Scientist: The target is the ribonuclease VapC from Halococcus. The site spans strands, helices and loops, and mixes acidic side chains with hydrophobic ones.

The target sequence is: MICIDSNVWIYYLDATTPEHDRVRAPMRSALAERSVFVNAVVPLEVTHYLTKRRTGDESFVERFIGLETLTVEALDLNAVRRAHELLTEHPHLGIGGRDASLVAAMERRGVDDLWTHDTGLKRLGERLEWLVVTDPVEDS

The starting nanobody is: QVQLVESGGGLVQAEGSLRLSCLVSGDIPSTYHWGWYRQAPGKQREFVARIKSDGGIMYADSVRGRFTISKDNSKKTLYLQMGSLQPEDTAVYYCRLTGLNDYWGQGTQVTVSS

Folding the sequences together gives this model.
């Protein structure tokens, strides 16, 4: 099971981004071969981006519904408490509340594989033994 | 295409040593992390040691100072030198290569008797 961060989704779904061509093939392979995990923050952020960009991709939510192996984790108060702990334990990595919420959701479900282009999350992967971070923009 | 085969497991007495090997077939990009994981009976699989793609090495706190991870790029082989073994180290040990793909070996049994 793989967790895919909002920035990677956006690069995949918005062909006008410079990063699109680098993530296109890895994303197609991952979506074809693996179960996908996100928390509810990810589809909210991606939907908001696509609406503001007017890229015409109103089908993002339909693509999530069409993924039979997709898990969308709810953001509840226990996840918020754990995200707060992660922020206080790692105060200088450049991670925000949304970053910590995603990692808290992964930890709760035993999902250890994260794709992101975010520098703060890559730094967090250097601190948390269980967390494996891949940057498909740089590694493609 | 890519296959990972662990070997070197077995039965050893407490305070003993074992060396695990993971032979990798196929081409692995330099962006991949090379790691060891283990699963004890009735427990979740847990991280043991990792050689990161940048060459950095990480150990689980439970094995730090007792285990040494290394690799030989010419032989495409990952190693785990396990010293000062305790009954709590009893598990199936798995090799894992992680990047744009996620590859797992079949595992090798390590049993530490008292």
């Amino acid at each position: 099971m793989i967790c895919i961060d909002s920035n990677v989704w956006i690069y995949y779904l918005d062909a006008t981004t410079p990063e699109h061509d680098r993530v296109r093939a890895p994303m197609r392979s991952a979506l074809a071969e693996r179960s996908v995990f996100v928390n509810a923050v990810v589809p909210l952020e991606v939907t908001h981006y696509l609406t503001k960009r007017r890229t015409g991709d109103e089908s993002f939510v339909e693509r999530f519904i069409g993924l039979e192996t997709l898990t969308v984790e709810a953001l509840d108060l226990n996840a918020v408490r754990r995200a707060h702990e992660l922020l206080t334990e790692h105060p200088h990595l450049g991670i925000g509340g949304r970053d910590a919420s995603l990692v808290a959701a992964m930890e709760r479900r035993g999902v250890d594989d994260l794709w992101t282009h975010d520098t703060g999350l890559k730094r967090l992967g250097e601190r948390l033994e269980w967390l494996v971070v891949t940057d498909p923009v740089e590694d493609s | 295409q890519v296959q990972l085969v662990e070997s070197g497991g077995g039965l050893v007495q407490a305070e003993g040593s074992l060396r695990l090997s993971c032979l990798v077939s196929g081409d692995i990009p330099s962006t991949y992390h090379w790691g060891w994981y283990r699963q004890a009976p009735g427990k979740q699989r847990e991280f043991v040691a990792r050689i990161k793609s940048d060459g950095g090495i990480m150990y689980a706190d439970s094995v730090r100072g007792r285990f040494t991870i290394s690799k030989d790029n010419s032989k495409k082989t990952l190693y785990l030198q396990m010293g000062s073994l305790q009954p709590e180290d009893t598990a199936v040990y798995y090799c894992r290569l992680t990047g744009l793909n996620d590859y797992w070996g079949q595992g090798t049994q390590v049993t530490v008797s008292s």

Colleague: Every structure and binding effect here is computed, and none is measured. Numbering runs sequentially along each chain, without an antibody scheme.

Scientist: In the binder's CDR2, Lys52 only grazes target Glu126. What does Lys52Asn do?

Colleague: Predicted affinity increases, and this becomes the best design so far. Asn52 has no consistent target contact, but binder Arg50 gains a hydrogen bond to the target's Gly125 backbone, so the benefit may be indirect.

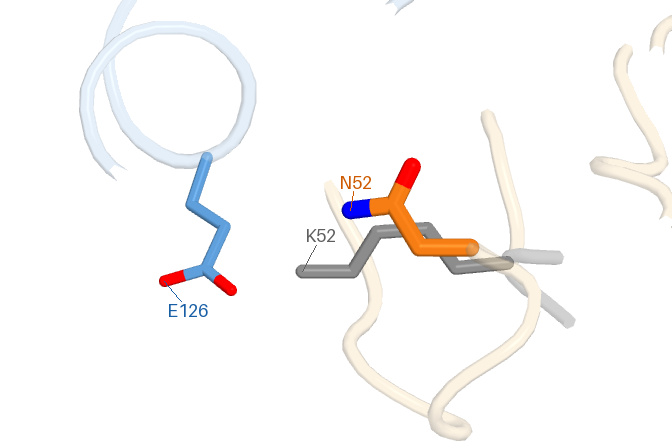
Lys52Asn beside target Glu126, with the old side chain gray, the new one orange and target residues blue. Dashes in these pictures mark polar contacts in a single prediction; some don't hold up in repeat predictions, and the text doesn't count them.

Scientist: With Asn52 kept, what about Gly99Asp? That CDR3 glycine brushes target Trp115 and Thr134.

Colleague: Predicted affinity decreases sharply. Aspartate touches the same residues just as lightly. Binder Arg96 gains a salt bridge to target Asp113, but binder Thr98 loses its packing against target Val132. The loop may need glycine's small size or flexibility.

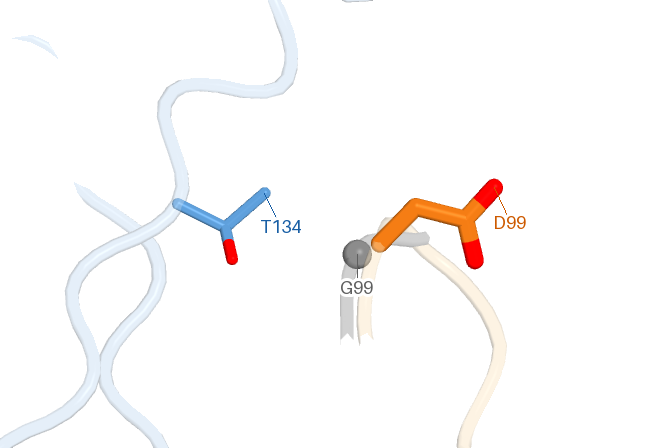
Gly99Asp near target Thr134.

Scientist: And Tyr59Thr with Arg96Gly? Binder Tyr59 in CDR2 skims target Glu129, while Arg96 in CDR3 forms a salt bridge with target Asp112.

Colleague: There is a large decrease in predicted affinity, and the mutant cannot be placed reliably. Losing the salt bridge is a plausible cause, though the two replacements are not separated.

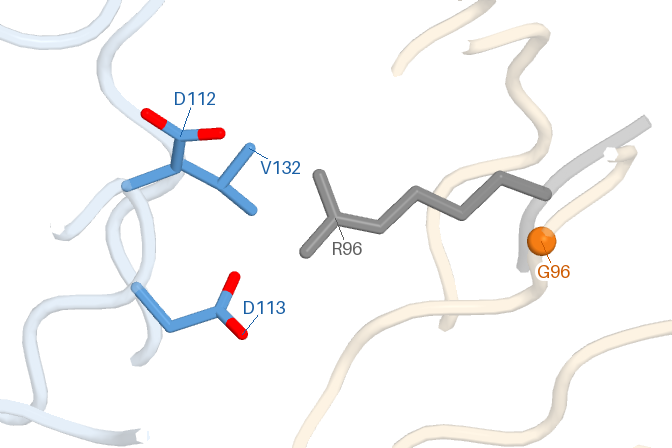
Arg96Gly with target Asp112, Asp113 and Val132.

Scientist: In CDR3, Thr98 rests on target Val132, and Leu100 nestles among target Pro26, Trp115, Pro136, Asp139 and Ser140. How does Thr98Met with Leu100Tyr fare?

Colleague: Predicted affinity decreases greatly, leaving no trustworthy binding geometry. Both side chains grow, so either might crowd its patch.

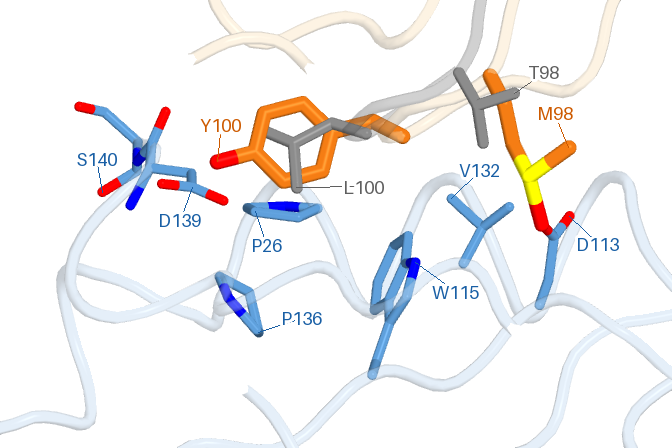
Thr98Met and Leu100Tyr amid target residues including Pro26, Trp115, Val132 and Pro136.

Scientist: What about Tyr59Asn with Leu100Phe, replacing the tyrosine near target Glu129 and that same nestled leucine?

Colleague: This pair decreases predicted affinity steeply. Asn59 still skims target Glu129, and Phe100 keeps leucine's partners while adding target Thr134. The contacts don't explain the loss.

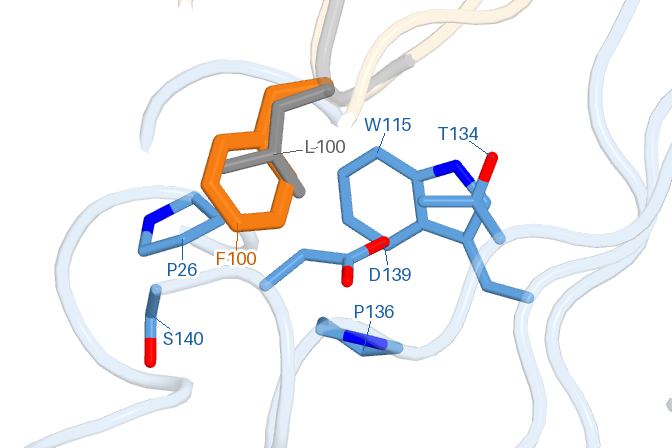
Leu100Phe with target Pro26, Trp115, Thr134, Pro136, Asp139 and Ser140.

Scientist: And Gly99Ile, where the glycine lies lightly against target Trp115 and Thr134?

Colleague: A large decrease in predicted affinity follows. No dependable pose emerges, perhaps because a branched side chain cannot fit this loop's shape.

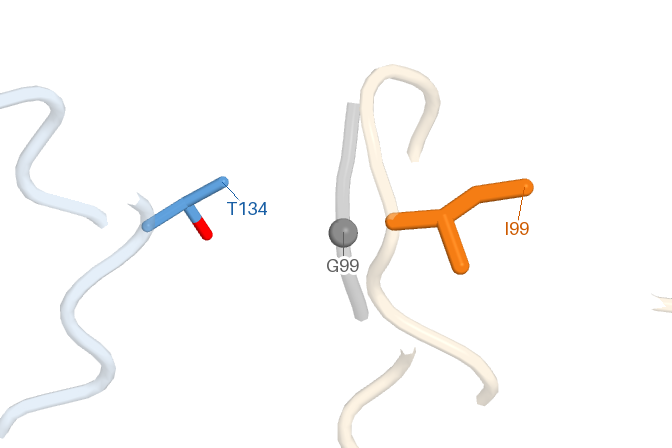
Gly99Ile near target Thr134.

Scientist: His33 in CDR1 lies against target Val132 and hydrogen-bonds to the target's Val133 backbone. What if His33Trp comes with Arg96Tyr, which replaces the partner of target Asp112?

Colleague: Predicted affinity decreases markedly, and the binder's placement becomes uncertain. Tryptophan may be too bulky beside the strand, and tyrosine lacks arginine's charge. Either could be responsible.

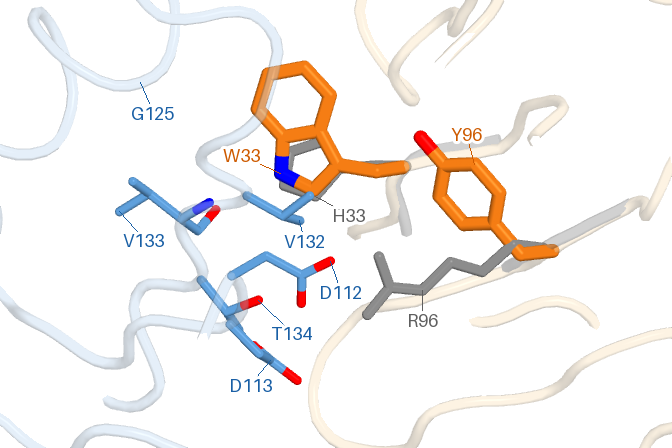
His33Trp and Arg96Tyr laid onto the earlier design's pose, near target residues including Asp112, Asp113, Val132 and Val133.

Scientist: In CDR2, Asp54 sits near the like-charged target Glu126, and Gly56 has no lasting contact. What do Asp54Thr and Gly56Lys do?

Colleague: Together they increase predicted affinity, and both join the best design so far. Thr54 grazes target Glu126, while Lys56 packs against that glutamate and hydrogen-bonds to its backbone. Binder Arg50 loses its bond to target Gly125. Removing a negative charge and adding a positive one probably suits this acidic spot, though their shares are unknown.

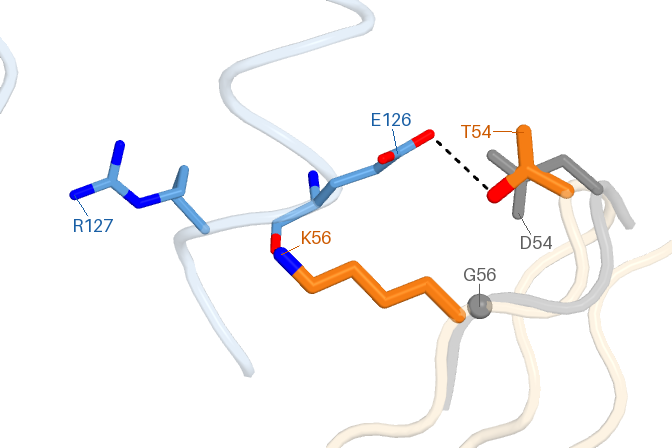
Asp54Thr and Gly56Lys beside target Glu126 and Arg127.

Scientist: Arg50 in CDR2 now hydrogen-bonds to the target backbone at Glu129 and Leu131 and leans on target Val132. How about Arg50Lys, with Gly99Ala beside target Trp115 and Thr134?

Colleague: Predicted affinity decreases sharply. Lys50 keeps those backbone bonds but leans on target Glu129 instead, and Ala99's backbone bonds to target Thr134. Binder Thr31 gains a hydrogen bond to target Asp139, binder Lys56 trades its bond to target Glu126 for a salt bridge, and binder Asp102 loses its bridge to target Arg34. The interface seems to shift, but neither replacement can be singled out.

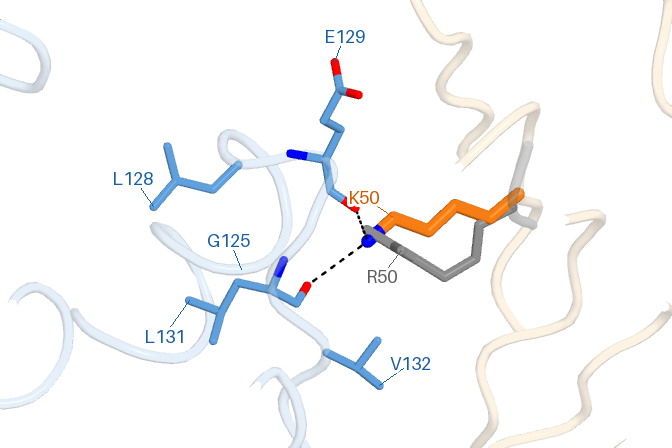
Arg50Lys with target Gly125, Leu128, Glu129, Leu131 and Val132.

Scientist: What does Gly99Leu do alone, at that light contact with target Trp115 and Thr134?

Colleague: It greatly decreases predicted affinity, with no reliable pose. Since charged and hydrophobic side chains both fare badly here, space or backbone shape is the likelier constraint.

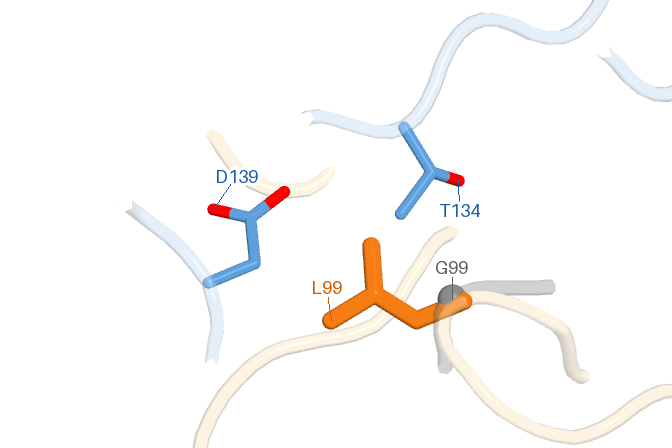
Gly99Leu near target Thr134 and Asp139.

Scientist: Asp102 in CDR3 pairs with target Arg34 but sits near the like-charged target Asp113. What happens with Asp102Thr plus Arg50Ser, at the arginine that bonds to the target backbone?

Colleague: The decrease in predicted affinity is large. Thr102 hydrogen-bonds to target Asp113, while Ser50 makes no stable contact. Binder His33 and Lys56 lose their bonds to the target backbone, although binder Thr31 and Gly99 gain hydrogen bonds. Serine is probably too short to stand in for arginine.

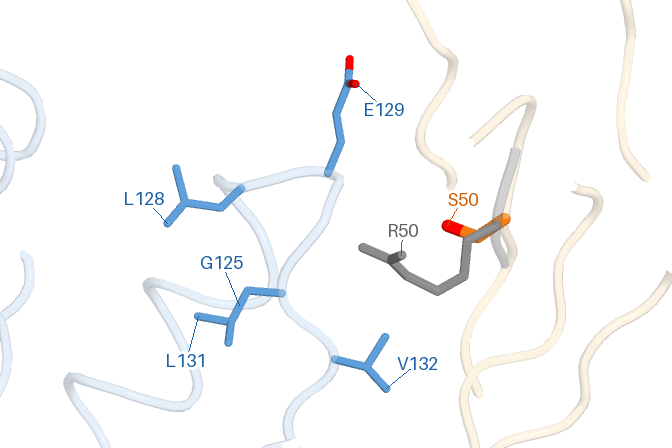
Arg50Ser with target Gly125, Leu128, Glu129, Leu131 and Val132.

Scientist: And if Asp102Thr, beside target Arg34 and Asp113, comes with Tyr59Arg, where tyrosine skims target Glu129?

Colleague: Predicted affinity increases, making this the best design so far. Thr102 hydrogen-bonds to target Arg34 and Asp113, while Arg59 only brushes target Glu129. Binder Arg96 adds a salt bridge to target Asp113, and binder Asn52 and Thr54 settle against target Glu126. Relieved repulsion and a more positive binder may both help, but neither replacement appears alone.

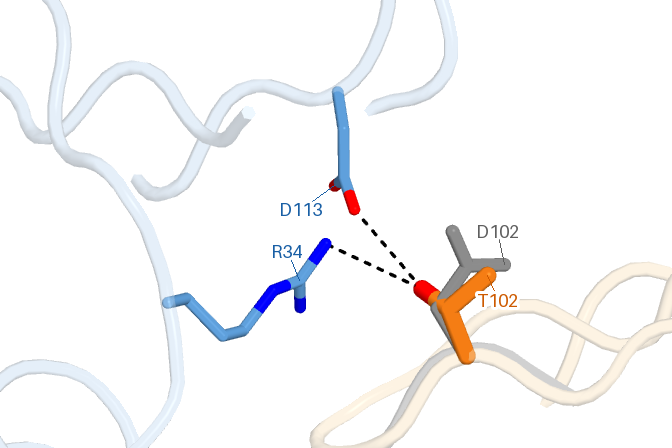
Asp102Thr with target Arg34 and Asp113.

Scientist: Binder Arg96 now bridges target Asp112 and Asp113, and binder Gly99 still grazes target Trp115 and Thr134. What about Arg96Val with Gly99Trp?

Colleague: That mutant shows a steep decrease in predicted affinity and has no convincing placement. Lost charge pairing and added bulk could each contribute.

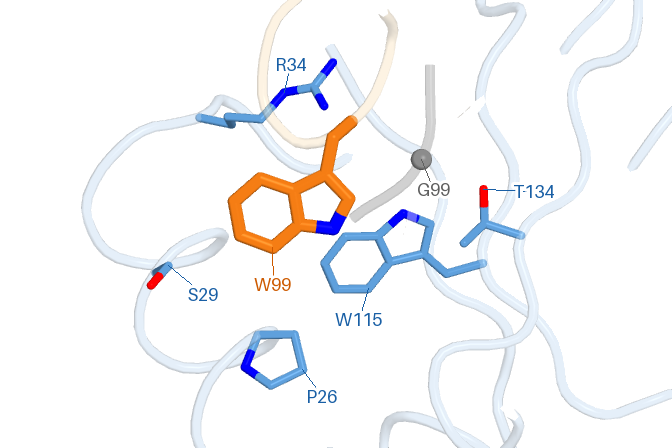
Gly99Trp with target Pro26, Ser29, Arg34, Trp115 and Thr134.

Scientist: How does His33Met fare, given histidine's packing against target Val132 and its bond to the target's Val133 backbone?

Colleague: Predicted affinity decreases. Methionine keeps the packing but loses the hydrogen bond. Binder Arg50 rearranges its contacts, binder Thr54 stops packing against target Glu126, and binder Thr102 loses its bond to target Arg34. This suggests that packing alone cannot replace histidine's polar anchor.

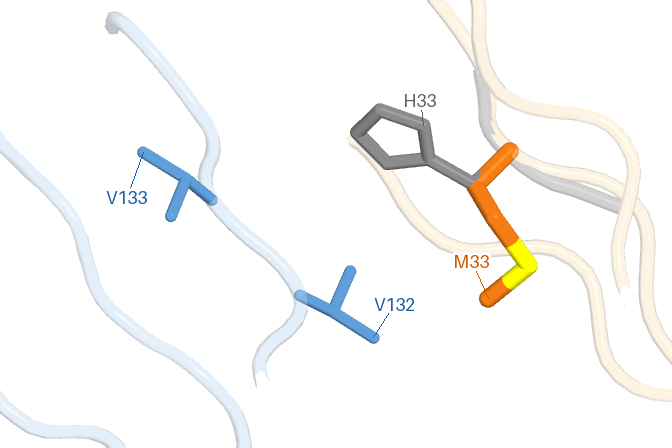
His33Met beside target Val132 and Val133.

Scientist: Thr31 in CDR1 rests on target Asp139, and binder Leu100 occupies the patch around target Trp115. What do Thr31Ser and Leu100Glu do?

Colleague: They decrease predicted affinity greatly, and the pose is unresolved. Glutamate likely suits neither the hydrophobic patch nor the nearby target Asp139, though losing threonine's methyl group may also matter.

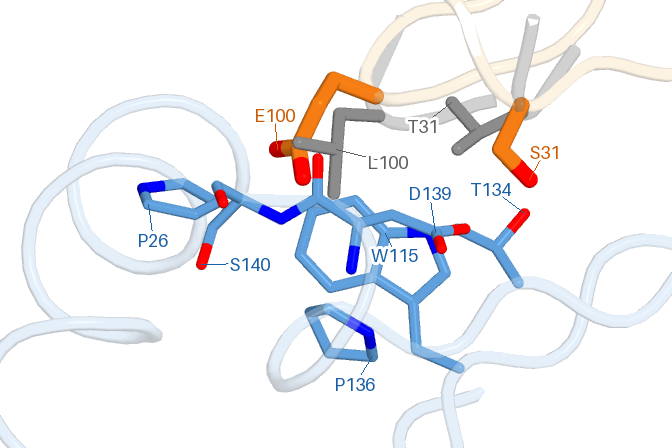
Leu100Glu and Thr31Ser laid onto the earlier design's pose, near target residues including Pro26, Trp115, Pro136 and Asp139.

Scientist: Which design is best overall?

Colleague: The one carrying Lys52Asn, Asp54Thr, Gly56Lys, Tyr59Arg and Asp102Thr. Its predicted affinity is far above the start's, and its interface is confidently modelled.

Its sequence is: QVQLVESGGGLVQAEGSLRLSCLVSGDIPSTYHWGWYRQAPGKQREFVARINSTGKIMRADSVRGRFTISKDNSKKTLYLQMGSLQPEDTAVYYCRLTGLNTYWGQGTQVTVSS

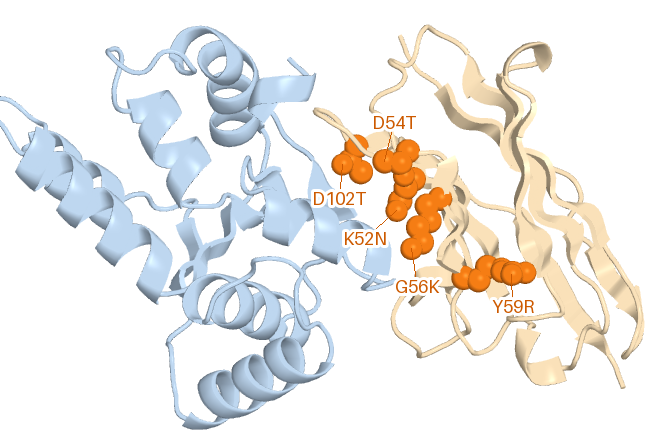
The final complex, with the target pale blue, the binder pale orange and side chains that differ from the start as orange spheres.

Scientist: So what does this target want from a binder?

Colleague: The predictions favor keeping binder His33 and Arg50 to hydrogen-bond to the target backbone, and binder Arg96 to pair with target Asp112 and Asp113. They also favor compact packing, with binder Thr98 on target Val132 and binder Leu100 among target Pro26, Trp115 and Pro136.

Near the target's acids, they prefer neutral polar or positive side chains: binder Asn52, Thr54 and Lys56 around target Glu126, and binder Thr102 beside target Asp113 and Arg34. Binder Arg59's contribution is unclear.

They disfavor replacing binder Gly99, putting aromatic or acidic residues at 100, and giving up the histidine at 33 or the arginines at 50 and 96. Of those warnings, only the ones for 33 and 99 rest on single replacements.